# A nanobody interface with a putative Se/S carrier protein

## The starting design and its pose

The starting design is a 113-residue nanobody (VHH) that lies across helices and strands of its target, a putative Se/S carrier protein-like domain-containing protein from *Enterococcus malodoratus*.

Target sequence: MQTYGVALFYSTREAMKAEKIAKEAQLAVRIIPTPEKIHASCGFSLKYPLNEEDSLSSLLAEGEIASEGFYHAIQEGLKTEYTLIQKG

Starting nanobody: QVQLQESGGGLVQPGGSLRLSCAASGTDLSENIVGWYRQAPGKERELVASILTIDQNFYAESVEGRFTISRDNVKNTLYLQMNSLKPEDTAMYYCRDDVYESWGQGTQVTVSS

Folding the sequences together gives this model.
């Protein structure tokens, strides 16, 4: 069983900017294709460790990057369930 | 203006190989998220493979281990090496620059006995 966060953005450009500032702050984030089960404006999102969620949120606010929402993922084998935590 | 031109499609037998190319102008593929999508008749366009960041690639589960995406930054060209092709891989293949949201015209791949 694995758990992680998925942050959504309104454009690929914003997702890339978010990844850059988060990695510069030493967060363990990476871009992923947005999971098909999640309805989103953009096909790319950020995967992040849940213990870094508050730091990521603060960095996005400081960088004026609007998120479309945050989801928590629970993955067991090939099944992943997503729960919306915060609408952006 | 971003322009993307796919080539390299064709008819192949199951188990065969093809290499797709996408020549780009008006954008620098090395700086953007770029990838290959495909659309079979009656289906939605789906992401097949993408270069997400330097040295980070994504592959759909259906093509993992059989397809390889690569980029030649000098030629500003994106490639898709497709090995062990299956009838299920039959589709129109499109190159996309996901930052500019630009599409090529597509190149047809048909895998049939």
């Amino acid at each position: 069983m694995q758990t992680y966060g998925v942050a959504l953005f309104y454009s690929t450009r914003e997702a890339m900017k978010a990844e850059k500032i988060a990695k510069e702050a030493q967060l363990a984030v990476r871009i992923i294709p947005t999971p098909e089960k999640i309805h989103a404006s953009c096909g790319f999102s950020l995967k992040y460790p849940l213990n870094e969620e508050d730091s990521l949120s603060s960095l996005l606010a400081e960088g004026e990057i609007a998120s479309e929402g945050f989801y928590h993922a629970i993955q067991e084998g090939l099944k992943t369930e997503y729960t919306l935590i915060q609408k952006g | 203006q971003v322009q993307l031109q796919e080539s390299g499609g064709g008819l192949v037998q199951p188990g065969g190989s093809l290499r797709l190319s996408c020549a780009a102008s008006g954008t620098d593929l090395s700086e953007n998220i770029v990838g290959w999508y495909r659309q079979a008749p009656g289906k939605e366009r789906e992401l097949v493979a993408s270069i997400l960041t330097i040295d980070q690639n994504f592959y759909a589960e259906s093509v993992e281990g059989r397809f390889t995406i690569s980029r030649d930054n000098v030629k500003n060209t994106l490639y898709l090496q497709m090995n062990s092709l299956k009838p299920e891989d039959t589709a129109m293949y499109y190159c996309r620059d996901d930052v500019y949201e630009s599409w090529g015209q597509g190149t047809q791949v048909t895998v049939s006995s």

All structures and binding effects are model predictions, and experiments might show otherwise. Residues are numbered sequentially along each chain, without an antibody numbering scheme.

The initial interface is mainly hydrophobic. Binder Ile33, in CDR1, nestles among target Thr12, Met16, Ile31 and Phe44, while framework Leu47 and CDR2 Phe58 rest on target Pro33. Also in CDR2, Leu52 meets target Ile31 and Phe44, and Gln56 hydrogen-bonds to the backbone of that Ile31. In CDR3, Asp98 lies against target Phe44 and forms a backbone hydrogen bond with target Thr12. Each variant is made from, and compared with, the running best, and all mutations are in the binder.

## The loops facing target Arg13, Met16 and Phe44

The Tyr100Glu variant gives a gain in predicted affinity. The CDR3 tyrosine only grazes target Arg13, whereas glutamate forms a salt bridge with it, and binder Val99 also comes to rest against the arginine. A carboxylate probably suits this positive helix residue better than a loosely placed ring does. Glu100 is carried forward.

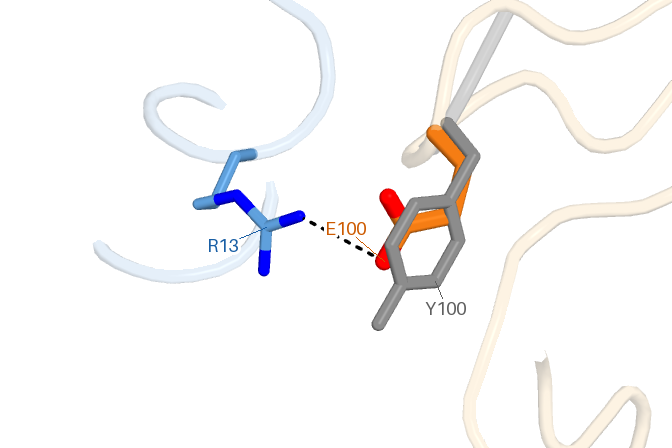
Tyr100Glu beside target Arg13, with the old side chain in gray, the new one in orange and the target residue in blue. Each close-up shows one of several predicted models, with close polar atoms joined by dashes; the text counts only contacts that most of the models share.

For Glu31His/Leu52Phe/Asp98Ile, which alters all three CDRs, the model predicts greatly impaired binding. Beforehand, binder Glu31 brushes target Met16, Leu52 contacts target Ile31 and Phe44, and Asp98 engages target Thr12 and Phe44. The variant cannot be placed reliably on the target, so its contacts are unknown and no single mutation can be blamed.

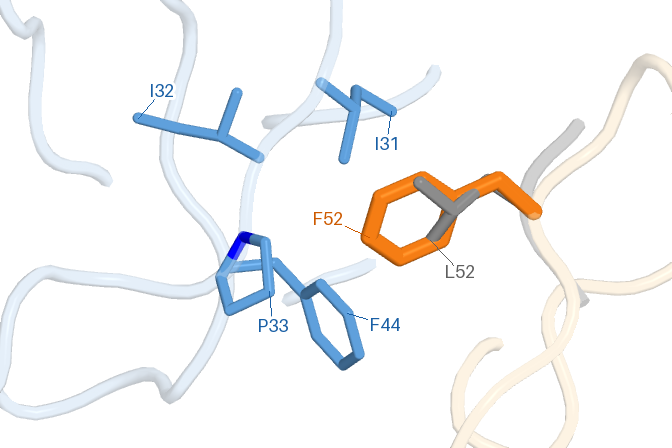
Leu52Phe with target Ile31, Ile32, Pro33 and Phe44.

Relative to the running best, Val99Thr is predicted to favor complex formation. Both side chains lie against target Arg13 and Met16, and binder Asp98 loses its backbone hydrogen bond to target Thr12, so the contacts do not explain the gain. Threonine keeps the branched shape of valine while replacing a methyl with a hydroxyl, which may suit a site beside a charged residue. Thr99 is retained.

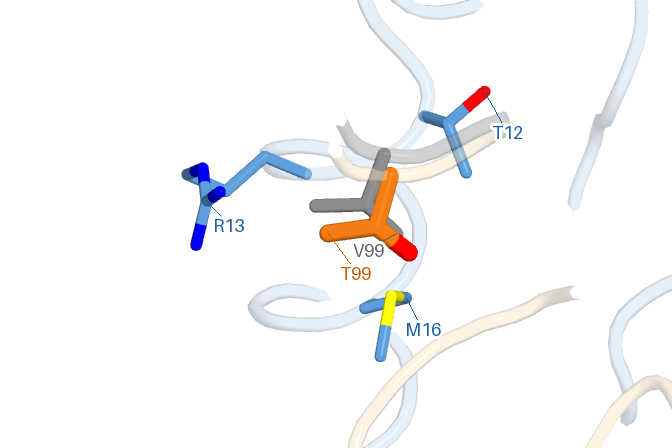
Val99Thr with target Thr12, Arg13 and Met16.

## The hydrophobic surface from target Pro33 to Met16

In the modelled complex, the Phe58Tyr variant binds about as favorably as the running best. Either ring covers target Pro33, a common pairing of aromatic and proline side chains, and the added hydroxyl finds no new partner. Phe58 stays.

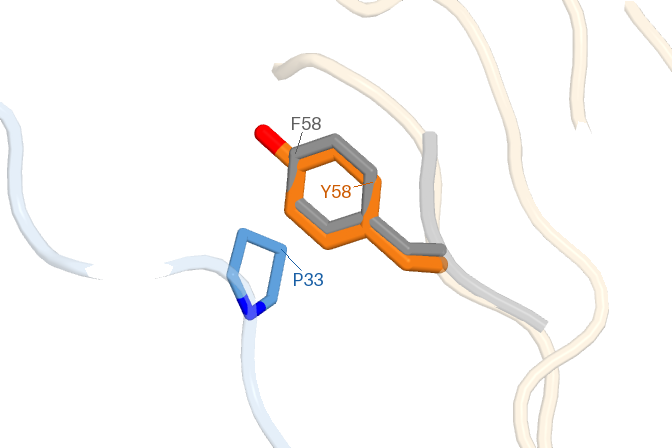
Phe58Tyr beside target Pro33.

Introduced into this binder, Asn32Val/Asp98Ile/Thr99Tyr is a large setback for predicted binding. In the running best, Asn32 of CDR1 skims target Met16, Asp98 contacts target Phe44, and Thr99 contacts target Arg13 and Met16. With more hydrophobic residues at these positions, no dependable pose emerges. Asp98Ile is shared with the earlier triple variant, which makes it a suspect, but it is not isolated in either.

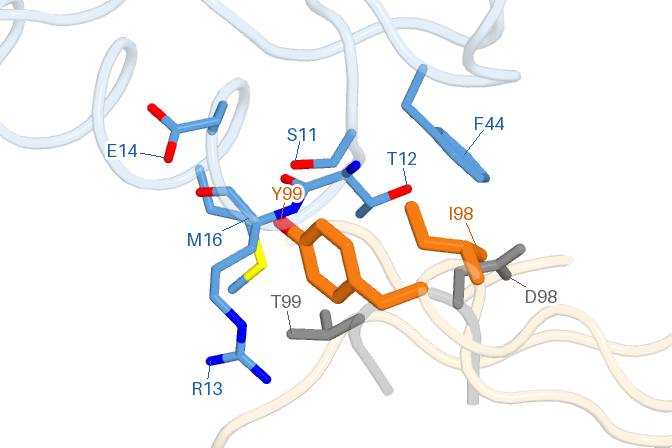
Thr99Tyr and Asp98Ile, laid onto the earlier design's pose, with target Ser11, Thr12, Arg13, Glu14, Met16 and Phe44.

The Ile33Phe variant shows a large loss of predicted affinity. Phenylalanine touches the same target residues as isoleucine, namely Thr12, Met16, Ile31 and Phe44, so no missing partner accounts for the result. The likely cause is shape: a site that accommodates a branched aliphatic side chain may fit a larger, flat ring poorly.

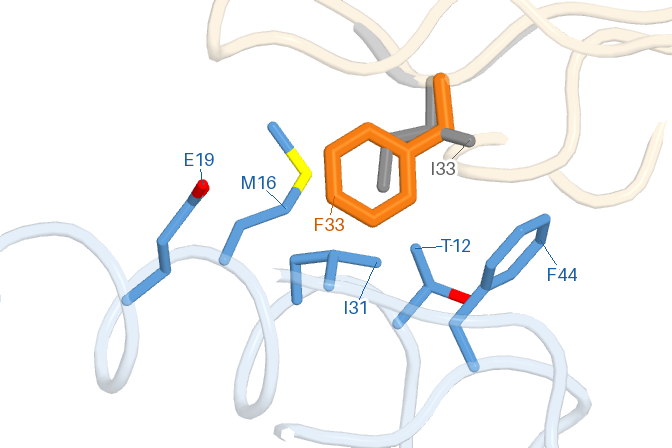
Ile33Phe among target Thr12, Met16, Glu19, Ile31 and Phe44.

## CDR2 and CDR3 along the target's helical face

The model predicts improved binding for Ile54Asp/Asn57Leu/Asp98Asn. In CDR2, Ile54 has no stable partner, but Asp54 forms a salt bridge with target Lys23, and neighboring binder Thr53 gains contact with target Glu19. Position 57 makes no lasting contact in either form, and Asn98 lies on target Phe44 as aspartate does. The salt bridge is a plausible source of the gain, although removing a charge beside the aromatic ring could also help. All three mutations are carried forward, with their contributions unresolved.

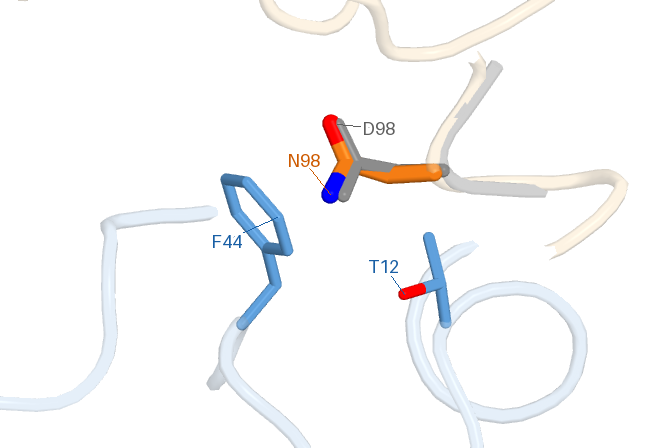
Asp98Asn with target Thr12 and Phe44.

Against this new running best, Asn98Gln/Thr99Val/Glu101Gly is predicted to strongly disfavor complex formation. Gln98 keeps the contact with target Phe44 and adds a backbone hydrogen bond to target Thr12. Val99 touches target Met16, as Thr99 now does, while Gly101 gives up a faint contact with target Ser11. These small differences hardly explain the loss. The longer amide, the return to valine and the flexibility of glycine could each contribute.

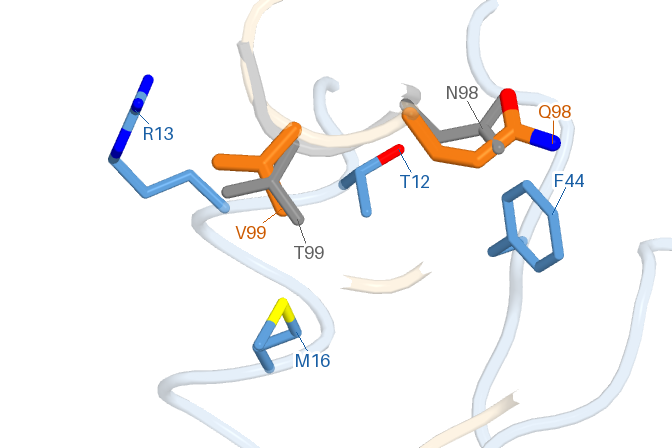
Thr99Val and Asn98Gln with target Thr12, Arg13, Met16 and Phe44.

In the computed complex, the Leu57Asp/Thr99Val/Glu100Tyr variant binds far less favorably than the running best. Tyr100 trades the salt bridge to target Arg13 for a glancing contact, Val99 touches Arg13 as well as target Met16, and position 57 remains unengaged. CDR2 contacts also shift: binder Ser50, Leu52 and Phe58 gain target Phe44, Ile31 and Ile32, respectively. Meanwhile Leu52 leaves Phe44, and binder Thr53 loses both its contact with Met16 and its hydrogen bond to target Glu19. The variant reverses two earlier gains, and the added packing apparently cannot replace the polar interactions.

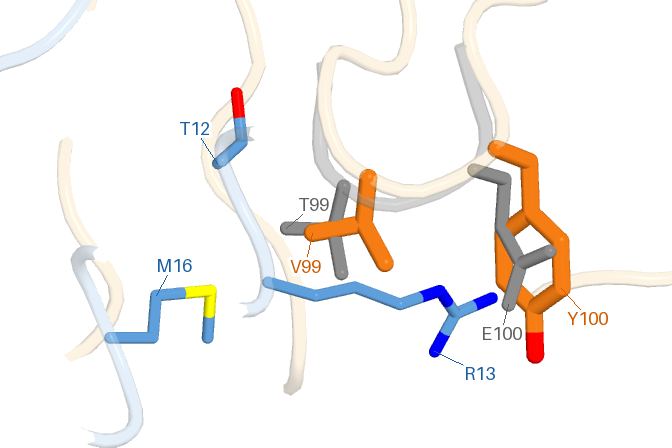
Thr99Val and Glu100Tyr with target Thr12, Arg13 and Met16.

On its own, Thr99Asp is a major setback for predicted binding. Aspartate makes a backbone hydrogen bond with target Arg13, and binder Asn98 gains contact with target Thr12, but position 99 no longer rests on target Met16. An acid therefore does not help everywhere near Arg13. This position probably needs some nonpolar surface to offer the methionine.

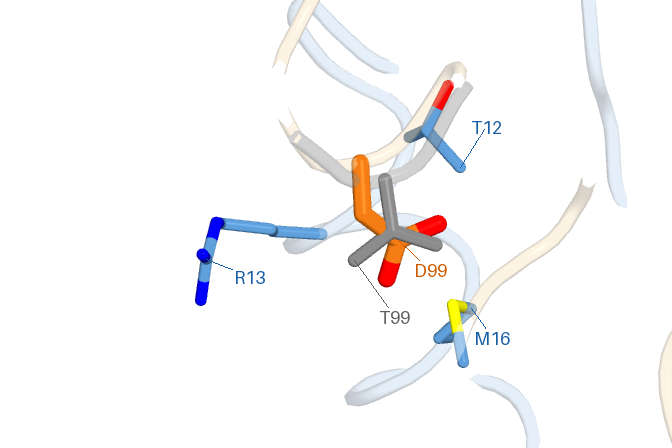
Thr99Asp with target Thr12, Arg13 and Met16.

## Contacts around target Pro33, Phe44 and Met16

Phe58Tyr, repeated in the present background, again gives approximate parity in predicted affinity. The ring still lies on target Pro33, and the nearby mutations at binder positions 54 and 57 seem to create no role for the hydroxyl. Phenylalanine is kept.

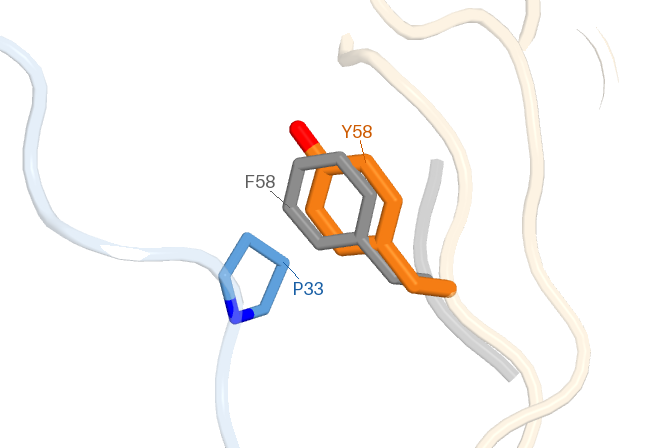
Phe58Tyr and its target neighbor Pro33.

For Ser50Leu/Asp54Asn/Asn98Lys, the model indicates severely impaired binding. In the running best, binder Ser50 lightly touches target Phe44, Asn98 rests on that ring, and Asp54 pairs with target Lys23. The variant has no trustworthy pose, so any explanation is tentative. It removes the charge needed for the salt bridge and places bulkier residues, one of them positive, where they might crowd Phe44.

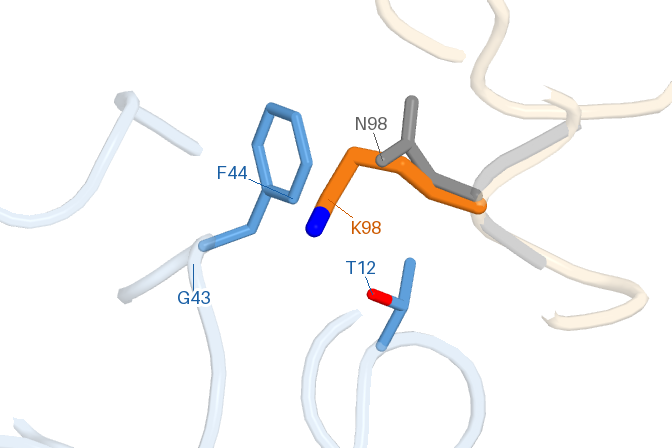
Asn98Lys, laid onto the earlier design's pose, with target Thr12, Gly43 and Phe44.

Relative to the running best, Thr99Pro is expected to disfavor complex formation by a wide margin. Proline keeps the contact with target Met16, adds one with target Thr12 and makes a backbone hydrogen bond with target Arg13. Binder Asn98 also reaches Thr12. These richer contacts do not explain the loss, which may instead reflect the constraint that proline places on the CDR3 backbone.

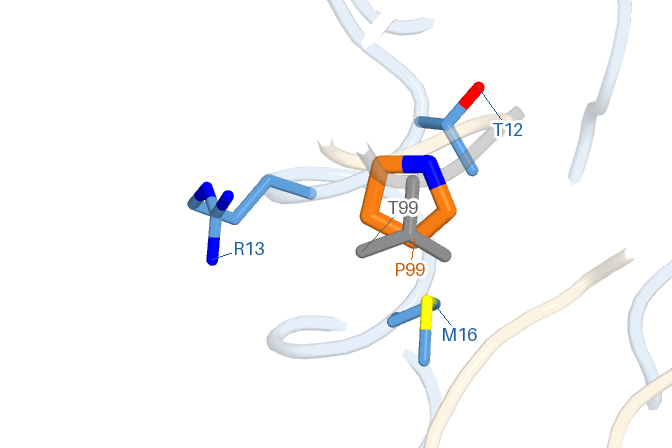
Thr99Pro with target Thr12, Arg13 and Met16.

## The binder's polar side chains in CDR2 and CDR3

In the modelled complex, the Gln56Ala variant binds about as well as the running best. Although Gln56 hydrogen-bonds to the target backbone in the starting design, it now merely brushes target Lys23 and Arg30. Alanine makes no persistent contact, which suggests that the amide contributes little in this background. Gln56 is left in place.

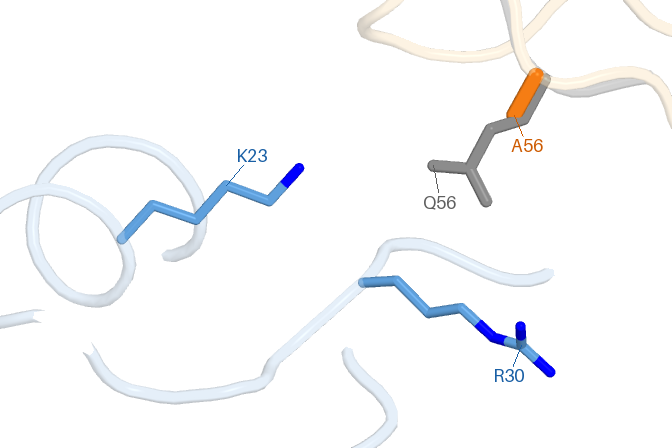
Gln56Ala with target Lys23 and Arg30.

Introduced alone, Asn98Phe is a large setback for computed binding. The ring keeps the contact with target Phe44 and adds one with target Thr12. Pairing two aromatic residues might look attractive, but the contacts do not account for the outcome. The space beside Phe44 may simply suit a compact polar residue better.

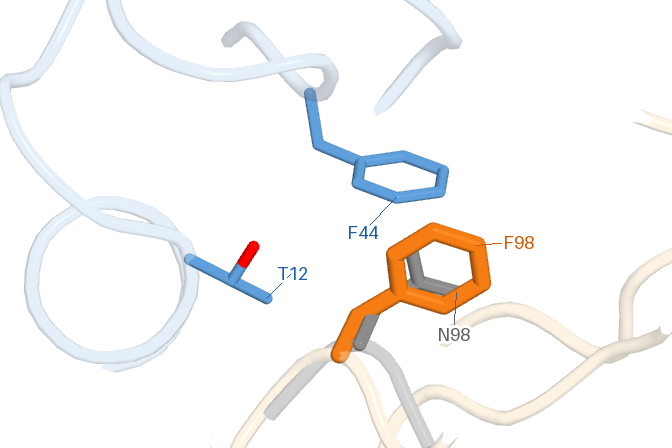
Asn98Phe with target Thr12 and Phe44.

The Thr53Asp variant brings a steep loss of predicted affinity. Threonine lies against target Met16 and Glu19 and hydrogen-bonds to the glutamate. Aspartate retains the Met16 contact but replaces a hydrogen-bond donor with a negative charge close to Glu19. The lost bond and the repulsion probably outweigh the contact that binder Leu52 regains with target Ile31.

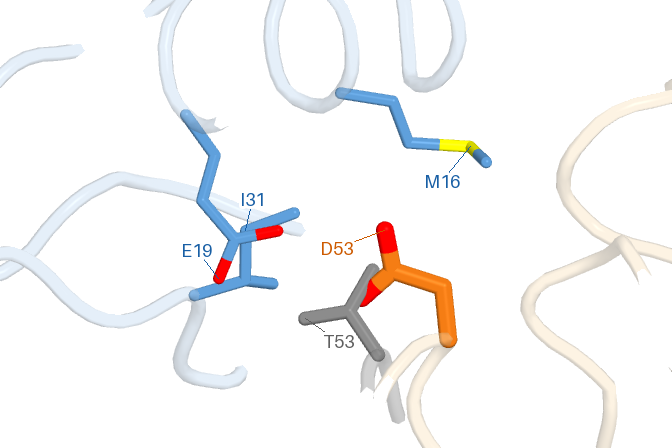
Thr53Asp with target Met16, Glu19 and Ile31.

The model predicts greatly impaired binding for Thr99Arg. Like threonine, arginine touches target Met16, and it adds packing and a backbone hydrogen bond with target Arg13. It also brings its positive charge close to that arginine. Repulsion, perhaps together with the length of the side chain, is a likely cause of the loss.

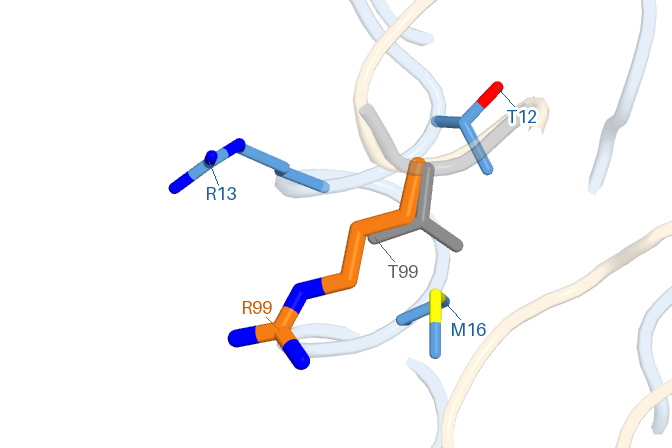
Thr99Arg with target Thr12, Arg13 and Met16.

## The resulting interface

The best design overall is Ile54Asp/Asn57Leu/Asp98Asn/Val99Thr/Tyr100Glu. Its predicted binding is far better than that of the starting nanobody, and its interface is modelled with confidence.

Final nanobody: QVQLQESGGGLVQPGGSLRLSCAASGTDLSENIVGWYRQAPGKERELVASILTDDQLFYAESVEGRFTISRDNVKNTLYLQMNSLKPEDTAMYYCRDNTEESWGQGTQVTVSS

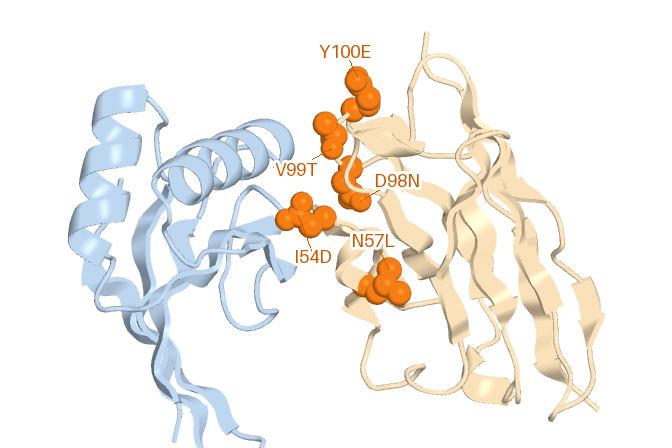
The whole final complex, with the target in pale blue, the binder in pale orange and the side chains that differ from the start as orange spheres.

## What the target wants from a binder

The predictions favor a closely fitted hydrophobic center flanked by complementary charges. At the center, binder Ile33 sits among target Thr12, Met16, Ile31 and Phe44, and binder Leu52 adjoins Phe44. Binder Leu47 and an aromatic residue at position 58, either phenylalanine or tyrosine, cover target Pro33. On the flanks, the favored design has acids at positions 100 and 54, opposite target Arg13 and Lys23, although only Glu100 is tested alone. Binder Thr53 supplies a neutral hydrogen-bond donor for target Glu19.

In CDR3, the predictions prefer compact side chains: asparagine at position 98 against target Phe44, and threonine at position 99 against target Met16. Binder position 56 tolerates alanine, and position 57 has no steady partner. The predictions argue against phenylalanine at positions 33 and 98, proline or a charged residue at 99, and like charges beside target Arg13 or Glu19. Additional contacts are not favored in themselves, and appear to matter less than a side chain whose size and charge fit the site.